# Mutations in a nanobody modelled against a Thraustochytriaceae UBC core domain-containing protein

The starting design was a 114-residue nanobody (VHH) placed against the strands and flanking loops of a UBC core domain-containing protein from Thraustochytriaceae, possibly one domain of a longer chain.

Target sequence: MANVIVPRSFKLLEELEQGEKGGGVPANHAGFISYGLNDSEDITLSYWNASIIGPQNTALGDRIYSLKIYCDESYPDHPPLVTFITKINMNGVDQNTGRCAKMPGWNRDCSIATCLCYLREQMVRASKLQQPPENSEY

Starting design: DVQLQESGGGLVQAGGSLRLSCAASGSLSSYLGVGWWRQAPGKEREFVARILKIGTIRLADSVKGRFTISIDSAENTLALQMNRLKPEDTAVYYCFASGAPTYWGQGTQVTVSS

Here is the predicted structure of the unmutated complex.
């Protein structure tokens, strides 16, 4: 069978289904990450929302972080553009805009869930940093 | 999509109590967190209280000791018990459920007269 490159829309539809079922994340992130389309009628599958619960036993612990995500027309060759709505002091997140730096090691097999799990893992490393007031937004 | 509908708002004298309810069309236990925000005229929205899916409760410092948040699983409703109300608590109170996106109710007015 020849190798088949999965089209953008097919990949994003699978991600949408996994997001709705609570799948697509390892067990240690299950129940702490949610993602889906901003508008269920967005046939371009470009604009997404996400939420992350900060890791327990950290300065970010039990905080709810809202994020917006943009998948351009070259996704998944291009990583998603991820921006925090909820303020966070964490390496790789612009303090003025909430824009996240590109995830290291992105490739076509990565996903929106991959980015969110990566960010939640980085939150553990930010555990000693002083955080903005809980629920403050950019 | 979940639909959220607040009730229980109204006019109350300072020192009084109100109980807000938020009815949901889908299971509240499926969201990462559920809770309440409020917005007073001319001010930005202010966090009030929330319950996480994992059970942890957080209240804003301004309402600690006066407000209690709870879920009635049998009725699938979120409640906010507000005691010792002050004029500063006057606001529209919004129920929320944190998914992707976060869902909001239309709000219920609470007015505390001095």
């Amino acid at each position: 069978m020849a190798n088949v490159i999965v089209p953008r829309s097919f990949k994003l539809l699978e991600e949408l289904e996994q997001g709705e079922k609570g799948g697509g994340v390892p067990a240690n992130h299950a129940g702490f990450i949610s993602y889906g389309l901003n508008d269920s009628e967005d046939i371009t599958l470009s604009y997404w929302n996400a939420s992350i619960i900060g890791p327990q036993n950290t300065a970010l612990g039990d905080r709810i972080y809202s994020l917006k995500i943009y998948c351009d027309e070259s996704y998944p060759d291009h990583p998603p553009l991820v921006t925090f709505i909820t303020k966070i002091n964490m390496n790789g997140v612009d303090q003025n805009t909430g824009r996240c730096a590109k995830m290291p090691g992105w490739n076509r097999d990565c996903s929106i869930a991959t980015c969110l799990c990566y960010l939640r893992e980085q939150m553990v490393r930010a555990s000693k940093l002083q955080q903005p007031p809980e629920n403050s937004e950019y | 999509d979940v639909q959220l509908q607040e009730s229980g708002g109204g006019l109350v004298q300072a020192g009084g109590s109100l109980r807000l309810s938020c009815a949901a069309s889908g299971s509240l236990s499926s969201y990462l967190g559920v809770g309440w925000w409020r917005q007073a005229p001319g001010k930005e929205r202010e966090f009030v209280a929330r319950i996480l899916k994992i059970g942890t409760i957080r209240l804003a410092d301004s309402v600690k000791g006066r407000f209690t948040i709870s879920i009635d699983s049998a009725e699938n409703t979120l409640a906010l018990q507000m005691n010792r109300l002050k004029p500063e608590d006057t606001a529209v109170y919004y129920c929320f459920a944190s998914g992707a996106p976060t869902y909001w109710g239309q709000g219920t007015q609470v007015t505390v007269s001095s």

All structures and effects on binding were computational predictions, not measurements. Residues are numbered sequentially along each chain, not by an antibody scheme.

The binder's CDR1 residue Leu32 lay on the target's Phe32, Ile33, Ser34, Ser51 and Ile53. In CDR2, Leu52 and Ile54 covered neighbouring, largely hydrophobic surface, while Arg50 and Arg58 formed salt bridges with the target's Glu134. CDR3 residues 98 to 101 ran across the target's strands, and framework Trp37 rested against the target's Asn135. Each step was compared with the reference, the best design up to that point.

## L32V

L32V was predicted to bind about as well as the reference and was not retained. Leucine had spanned the target surface from Phe32 to Ile53, whereas the shorter valine kept only the contact with Ile53. A branched hydrophobic side chain at that spot was apparently sufficient.

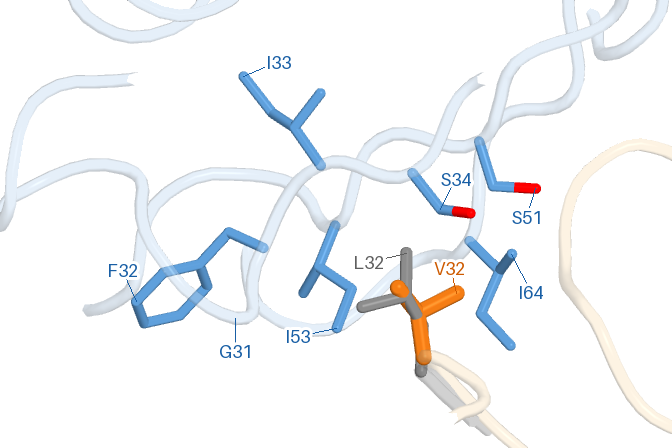
L32V near target Phe32, Ser51 and Ile53, with the old side chain in gray, the new one in orange and target residues in blue. Only one of the repeated predictions is pictured each time, with dashes for its possible hydrogen bonds; the description keeps to bonds found in a majority of the models.

## R58K

With R58K, predicted affinity was essentially preserved, and the reference was unchanged. This CDR2 arginine had paired with the target's Glu134 and hydrogen-bonded to the backbone of Gly61, close to the like-charged Arg63. Lysine kept the packing and salt bridge with Glu134 but lost both the hydrogen bond and the approach to Arg63, suggesting that the charge pair mattered most.

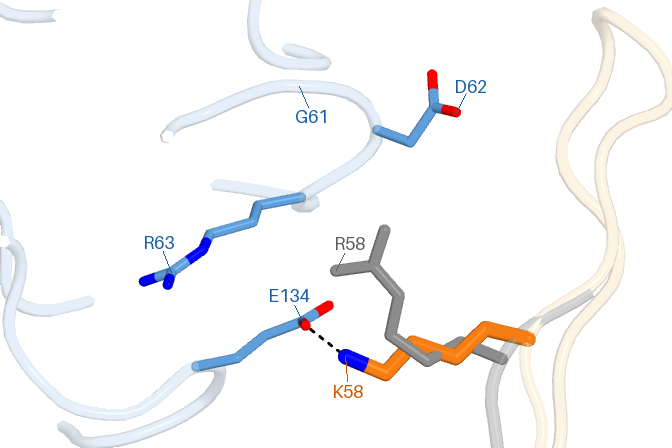
R58K near target Gly61, Arg63 and Glu134.

## R58Y

R58Y was computed to bind far more weakly than the reference and was discarded. The variant could not be placed on the target with confidence. Tyrosine cannot form a salt bridge with the target's Glu134, so, given the tolerance of lysine, loss of the positive charge was a likely cause, although the rigid ring may also have fitted poorly.

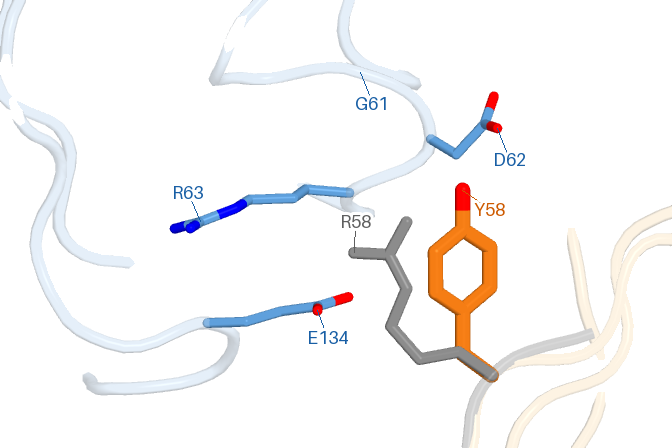
R58Y laid onto the earlier design's pose, near target Gly61, Arg63 and Glu134.

## A100W

A100W was predicted to impair binding severely and was set aside. The CDR3 alanine had nestled against the target's Tyr35, Asn49 and Ala50, and no reliable binding mode emerged with tryptophan. A site suited to a methyl group probably had no room for an indole ring.

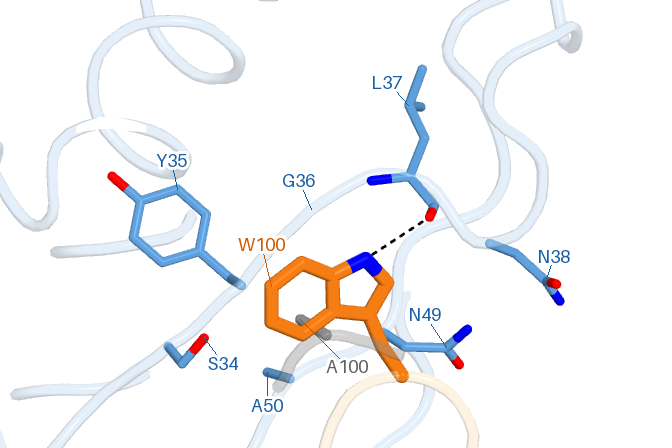
A100W near target Tyr35, Asn49 and Ala50.

## S98Q

S98Q was a predicted improvement and became the reference. Serine at this CDR3 position had only packed against the target's Ile64. Glutamine kept that contact and added a hydrogen bond to the target's Ser66, while the binder's Arg50 also came to rest on Ile64. The longer side chain seemed to suit this mixed surface, with methylene groups to lie on the isoleucine and an amide to reach the hydroxyl.

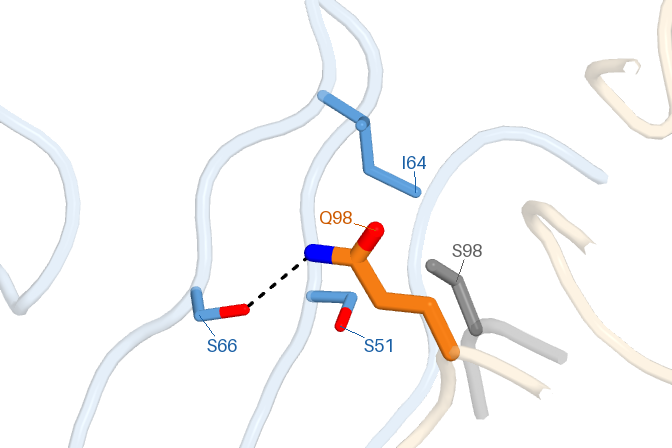
S98Q near target Ser51, Ile64 and Ser66.

## G33A

When G33A was added, predicted affinity climbed, and the mutation was carried forward with S98Q. Glycine and alanine at this CDR1 position both only grazed the target's Ile64, so direct contact did not explain the gain. Elsewhere in the binder, Gln98 acquired a hydrogen bond to the target's Ser51, and Arg50 left Ile64. Alanine allows fewer backbone conformations than glycine and may have steadied the surrounding structure.

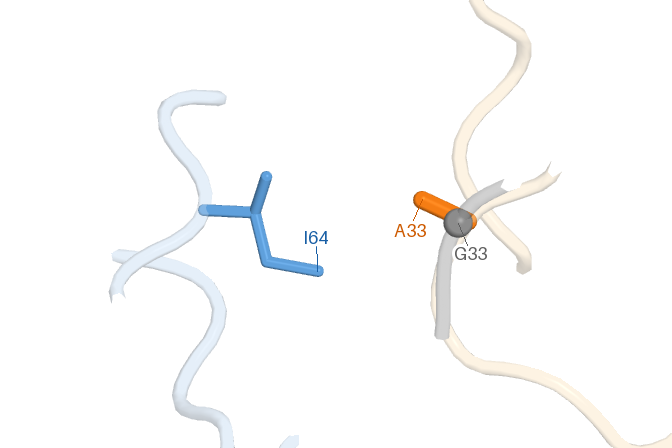
G33A beside target Ile64.

## G99R

G99R was weaker than the reference in prediction and was not kept. Arginine preserved this CDR3 position's backbone hydrogen bond to the target's Ser51, but its side chain found no partner. The binder's Ala33 settled onto the target's Ile64, while its Ile54 lost contact with the target's Ile53. The large charged group may have disturbed the fit without offering anything in return.

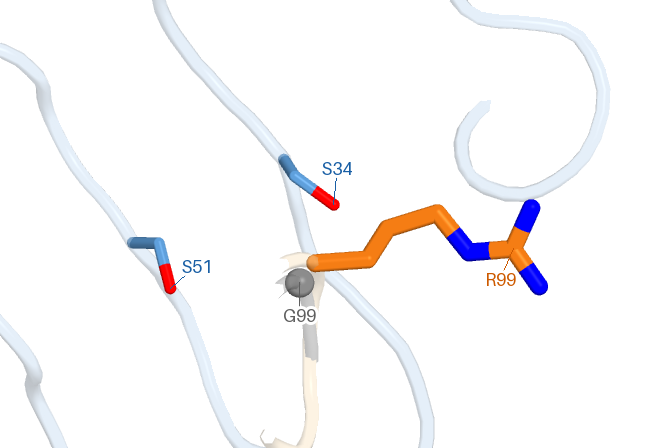
G99R near target Ser34 and Ser51.

## L52T

L52T was expected to weaken binding greatly and was rejected. The CDR2 leucine had packed against the target's Ile53, Asp62 and Ile64, of which threonine reached only Ile53. The binder's Ile54 also lost Ile53, although Arg50 regained Ile64. A shorter, more polar side chain probably left this hydrophobic patch poorly covered.

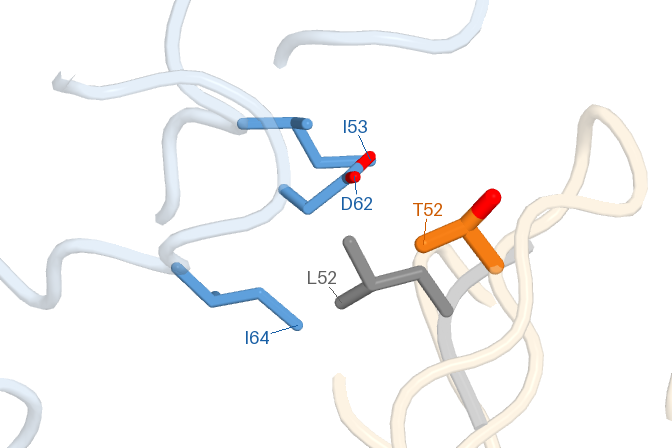
L52T near target Ile53, Asp62 and Ile64.

## A33F

A33F was a large predicted regression, and alanine was retained. Alanine had sat at the very edge of contact with the target's Ile64, and phenylalanine yielded no dependable model of the complex. The slight contact evidently did not signal an empty pocket, and the ring may have crowded the target or neighbouring binder residues.

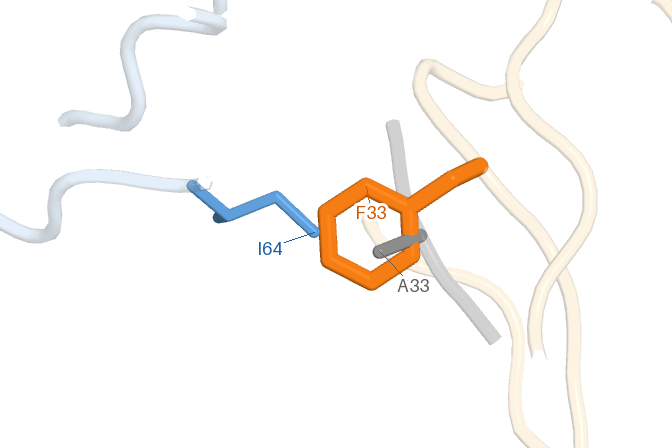
A33F beside target Ile64.

## L32A

With L32A, predicted affinity fell sharply, leaving the reference in place. By this step the binder's Leu32 touched the target's Ile64 as well as its original partners. With alanine, the binding mode became uncertain. Since valine had been tolerated in the starting design, the position seemed to need more hydrophobic bulk than a methyl group, though not necessarily a full leucine.

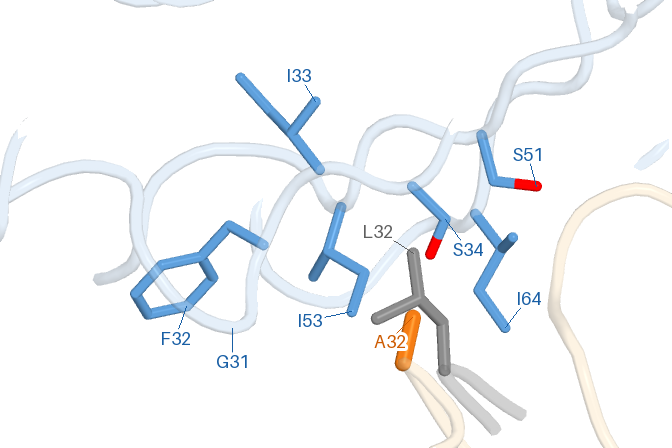
L32A near target Phe32, Ile53 and Ile64.

## L52M

L52M was predicted to be much weaker than the reference and was dropped. Methionine kept leucine's contacts with the target's Ile53, Asp62 and Ile64 and extended to Arg63. The binder's Arg50 also gained Ile64, but Thr56 lost its packing on Asp62 and Gln98 its hydrogen bond to Ser51. The longer, flexible chain may have displaced its neighbours. Together with the threonine result, this suggested that leucine's shape mattered as well as its hydrophobicity.

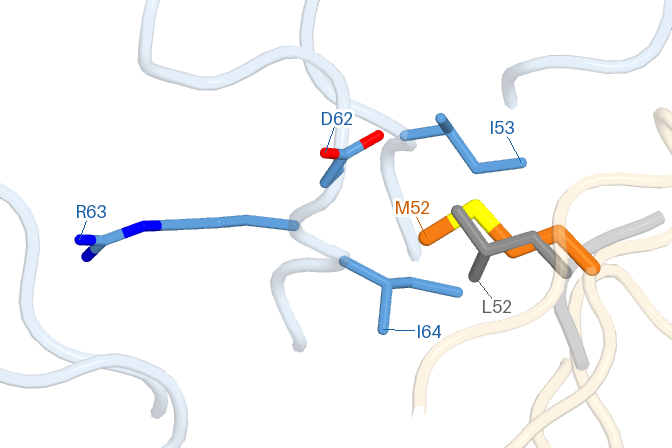
L52M near target Ile53, Asp62, Arg63 and Ile64.

## A100V

A100V was predicted to impair binding heavily and was not adopted. Valine retained alanine's contacts with the target's Tyr35, Asn49 and Ala50 and added Ser34 and Gly36. Elsewhere, the binder's Ile54 lost the target's Ile53, and Arg50 gained Ile64. As with tryptophan, size was the likely problem, and the added contacts may have reflected crowding.

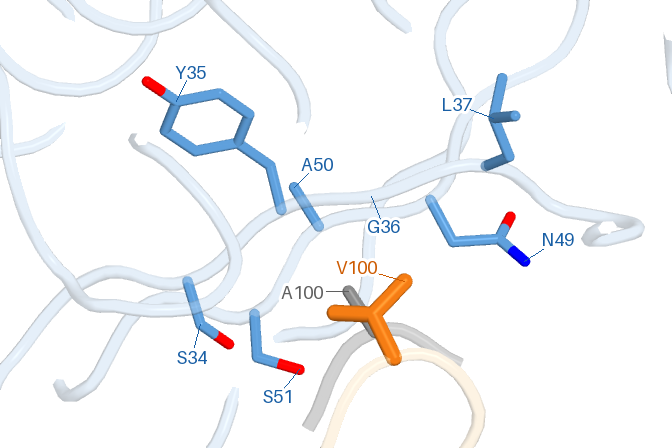
A100V near target Ser34, Tyr35, Gly36, Asn49 and Ala50.

## L32G

L32G marked a steep predicted decline and was discarded. In place of leucine's broad packing, glycine merely brushed the target's Gly31 and Ser34, and the binder shifted. Its Arg50 gave up the Glu134 salt bridge and the Asp62 backbone hydrogen bond for a salt bridge with Asp62. Its Leu52 lost the target's Ile53 and met Phe32, and Trp37 reached Glu134. Hydrophobic bulk at binder position 32 thus appeared to help fix the whole orientation.

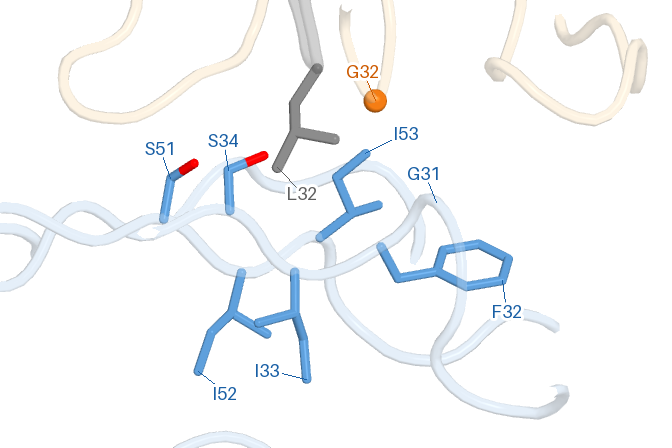
L32G near target Gly31, Phe32, Ser34 and Ile53.

## A33E

Computed affinity dropped markedly with A33E, and the reference stood. Unlike alanine, glutamate packed directly on the target's Ile64, but the binder's Gln98 lost its own contact there. Placing a carboxylate against hydrophobic surface without a charged partner was probably costly, and, like phenylalanine, glutamate may simply have been too large.

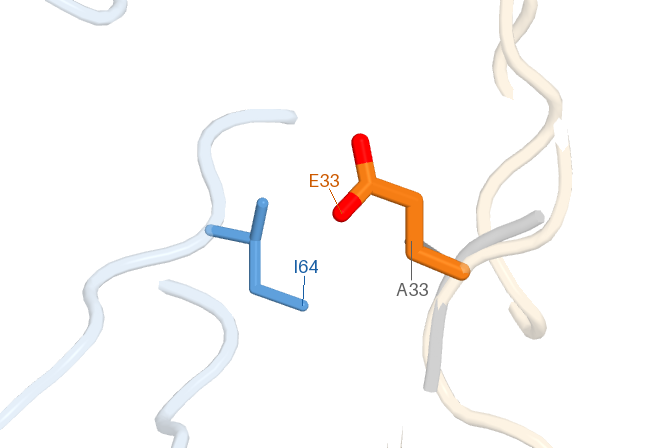
A33E beside target Ile64.

## R50D

R50D was far weaker than the reference in prediction and was rejected. The CDR2 arginine had hydrogen-bonded to the backbone of the target's Asp62 and formed a salt bridge with Glu134. Aspartate made no persistent target contact, and the binder also lost the packing of Leu52 on Ile53 and the bond from Gln98 to Ser51. A short, negative side chain could not replace arginine's interactions and was probably repelled by these acidic residues.

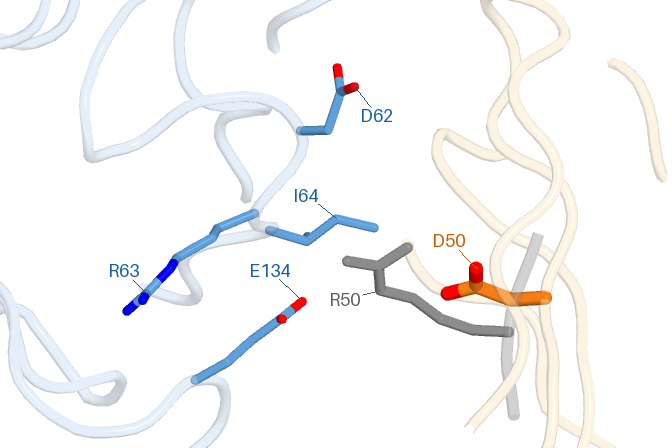
R50D near target Asp62 and Glu134.

## P101R

P101R was predicted to improve binding and became the reference. In the preceding design, this CDR3 proline had made only glancing contact with the target's Leu37, Asn38 and Asn49. Arginine packed on Asn49 and hydrogen-bonded to the backbone of Asn38. The adjacent Ala100 lost Asn49 but gained a backbone hydrogen bond to the target's Ser34, while the binder's Ile54 lost Ile53. Both arginine's reach and the backbone freedom from removing proline may have contributed.

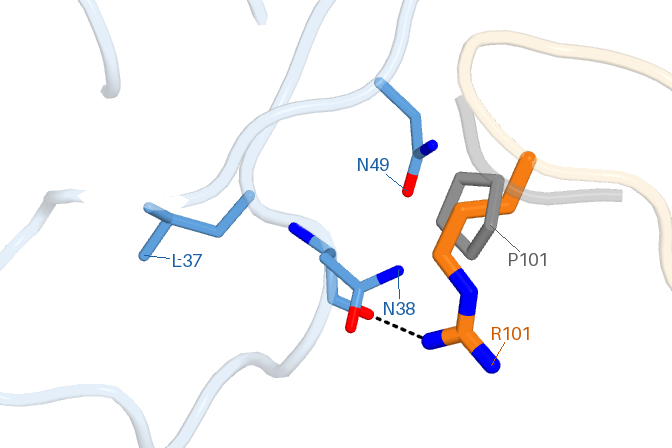
P101R near target Leu37, Asn38 and Asn49.

## Final design and the target's preferences

The best design combined G33A, S98Q and P101R. It was predicted to bind far better than the starting design, with a confidently modelled interface.

Final design: DVQLQESGGGLVQAGGSLRLSCAASGSLSSYLAVGWWRQAPGKEREFVARILKIGTIRLADSVKGRFTISIDSAENTLALQMNRLKPEDTAVYYCFAQGARTYWGQGTQVTVSS

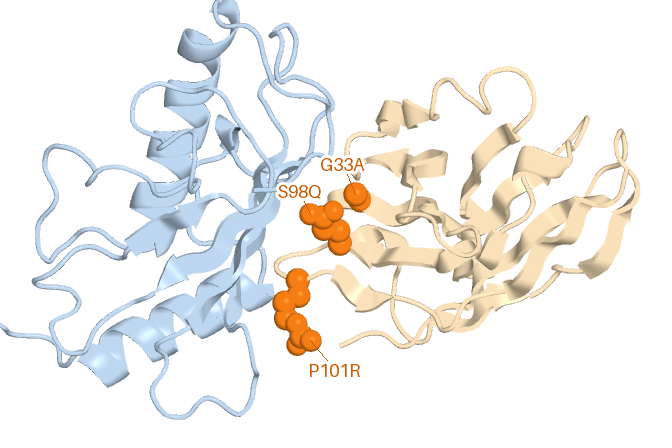
The whole final complex, with the target in pale blue, the binder in pale orange and side chains that differ from the start as orange spheres.

The predictions favored branched hydrophobic side chains over the target patch formed by Phe32, Ile53 and Ile64. At binder position 32, leucine or valine served, whereas alanine and glycine did not. At position 52, leucine was strongly preferred to both threonine and methionine.

Facing the target's Glu134, the models favored positive charge, with arginine at binder position 50 and arginine or lysine at 58. The final model also paired the binder's Arg45 with Glu137, Thr56 with Asp62, Ile54 with Phe32 and Gln56, and Trp37 with Asn135, but those positions were never varied.

In CDR3, the predictions favored long polar side chains where partners lay within reach: Gln98 for the target's Ser51 and Ser66, and Arg101 for the backbone of Asn38. Between them, Gly99 and Ala100 were best left small, with their backbones hydrogen-bonded to the target's Ser51 and Ser34. Binder position 33 likewise favored alanine. The changes to avoid, by these predictions, were bulk beyond alanine at 33 or 100, arginine at 99, very small residues at 32, and loss of positive charge at 50 or 58.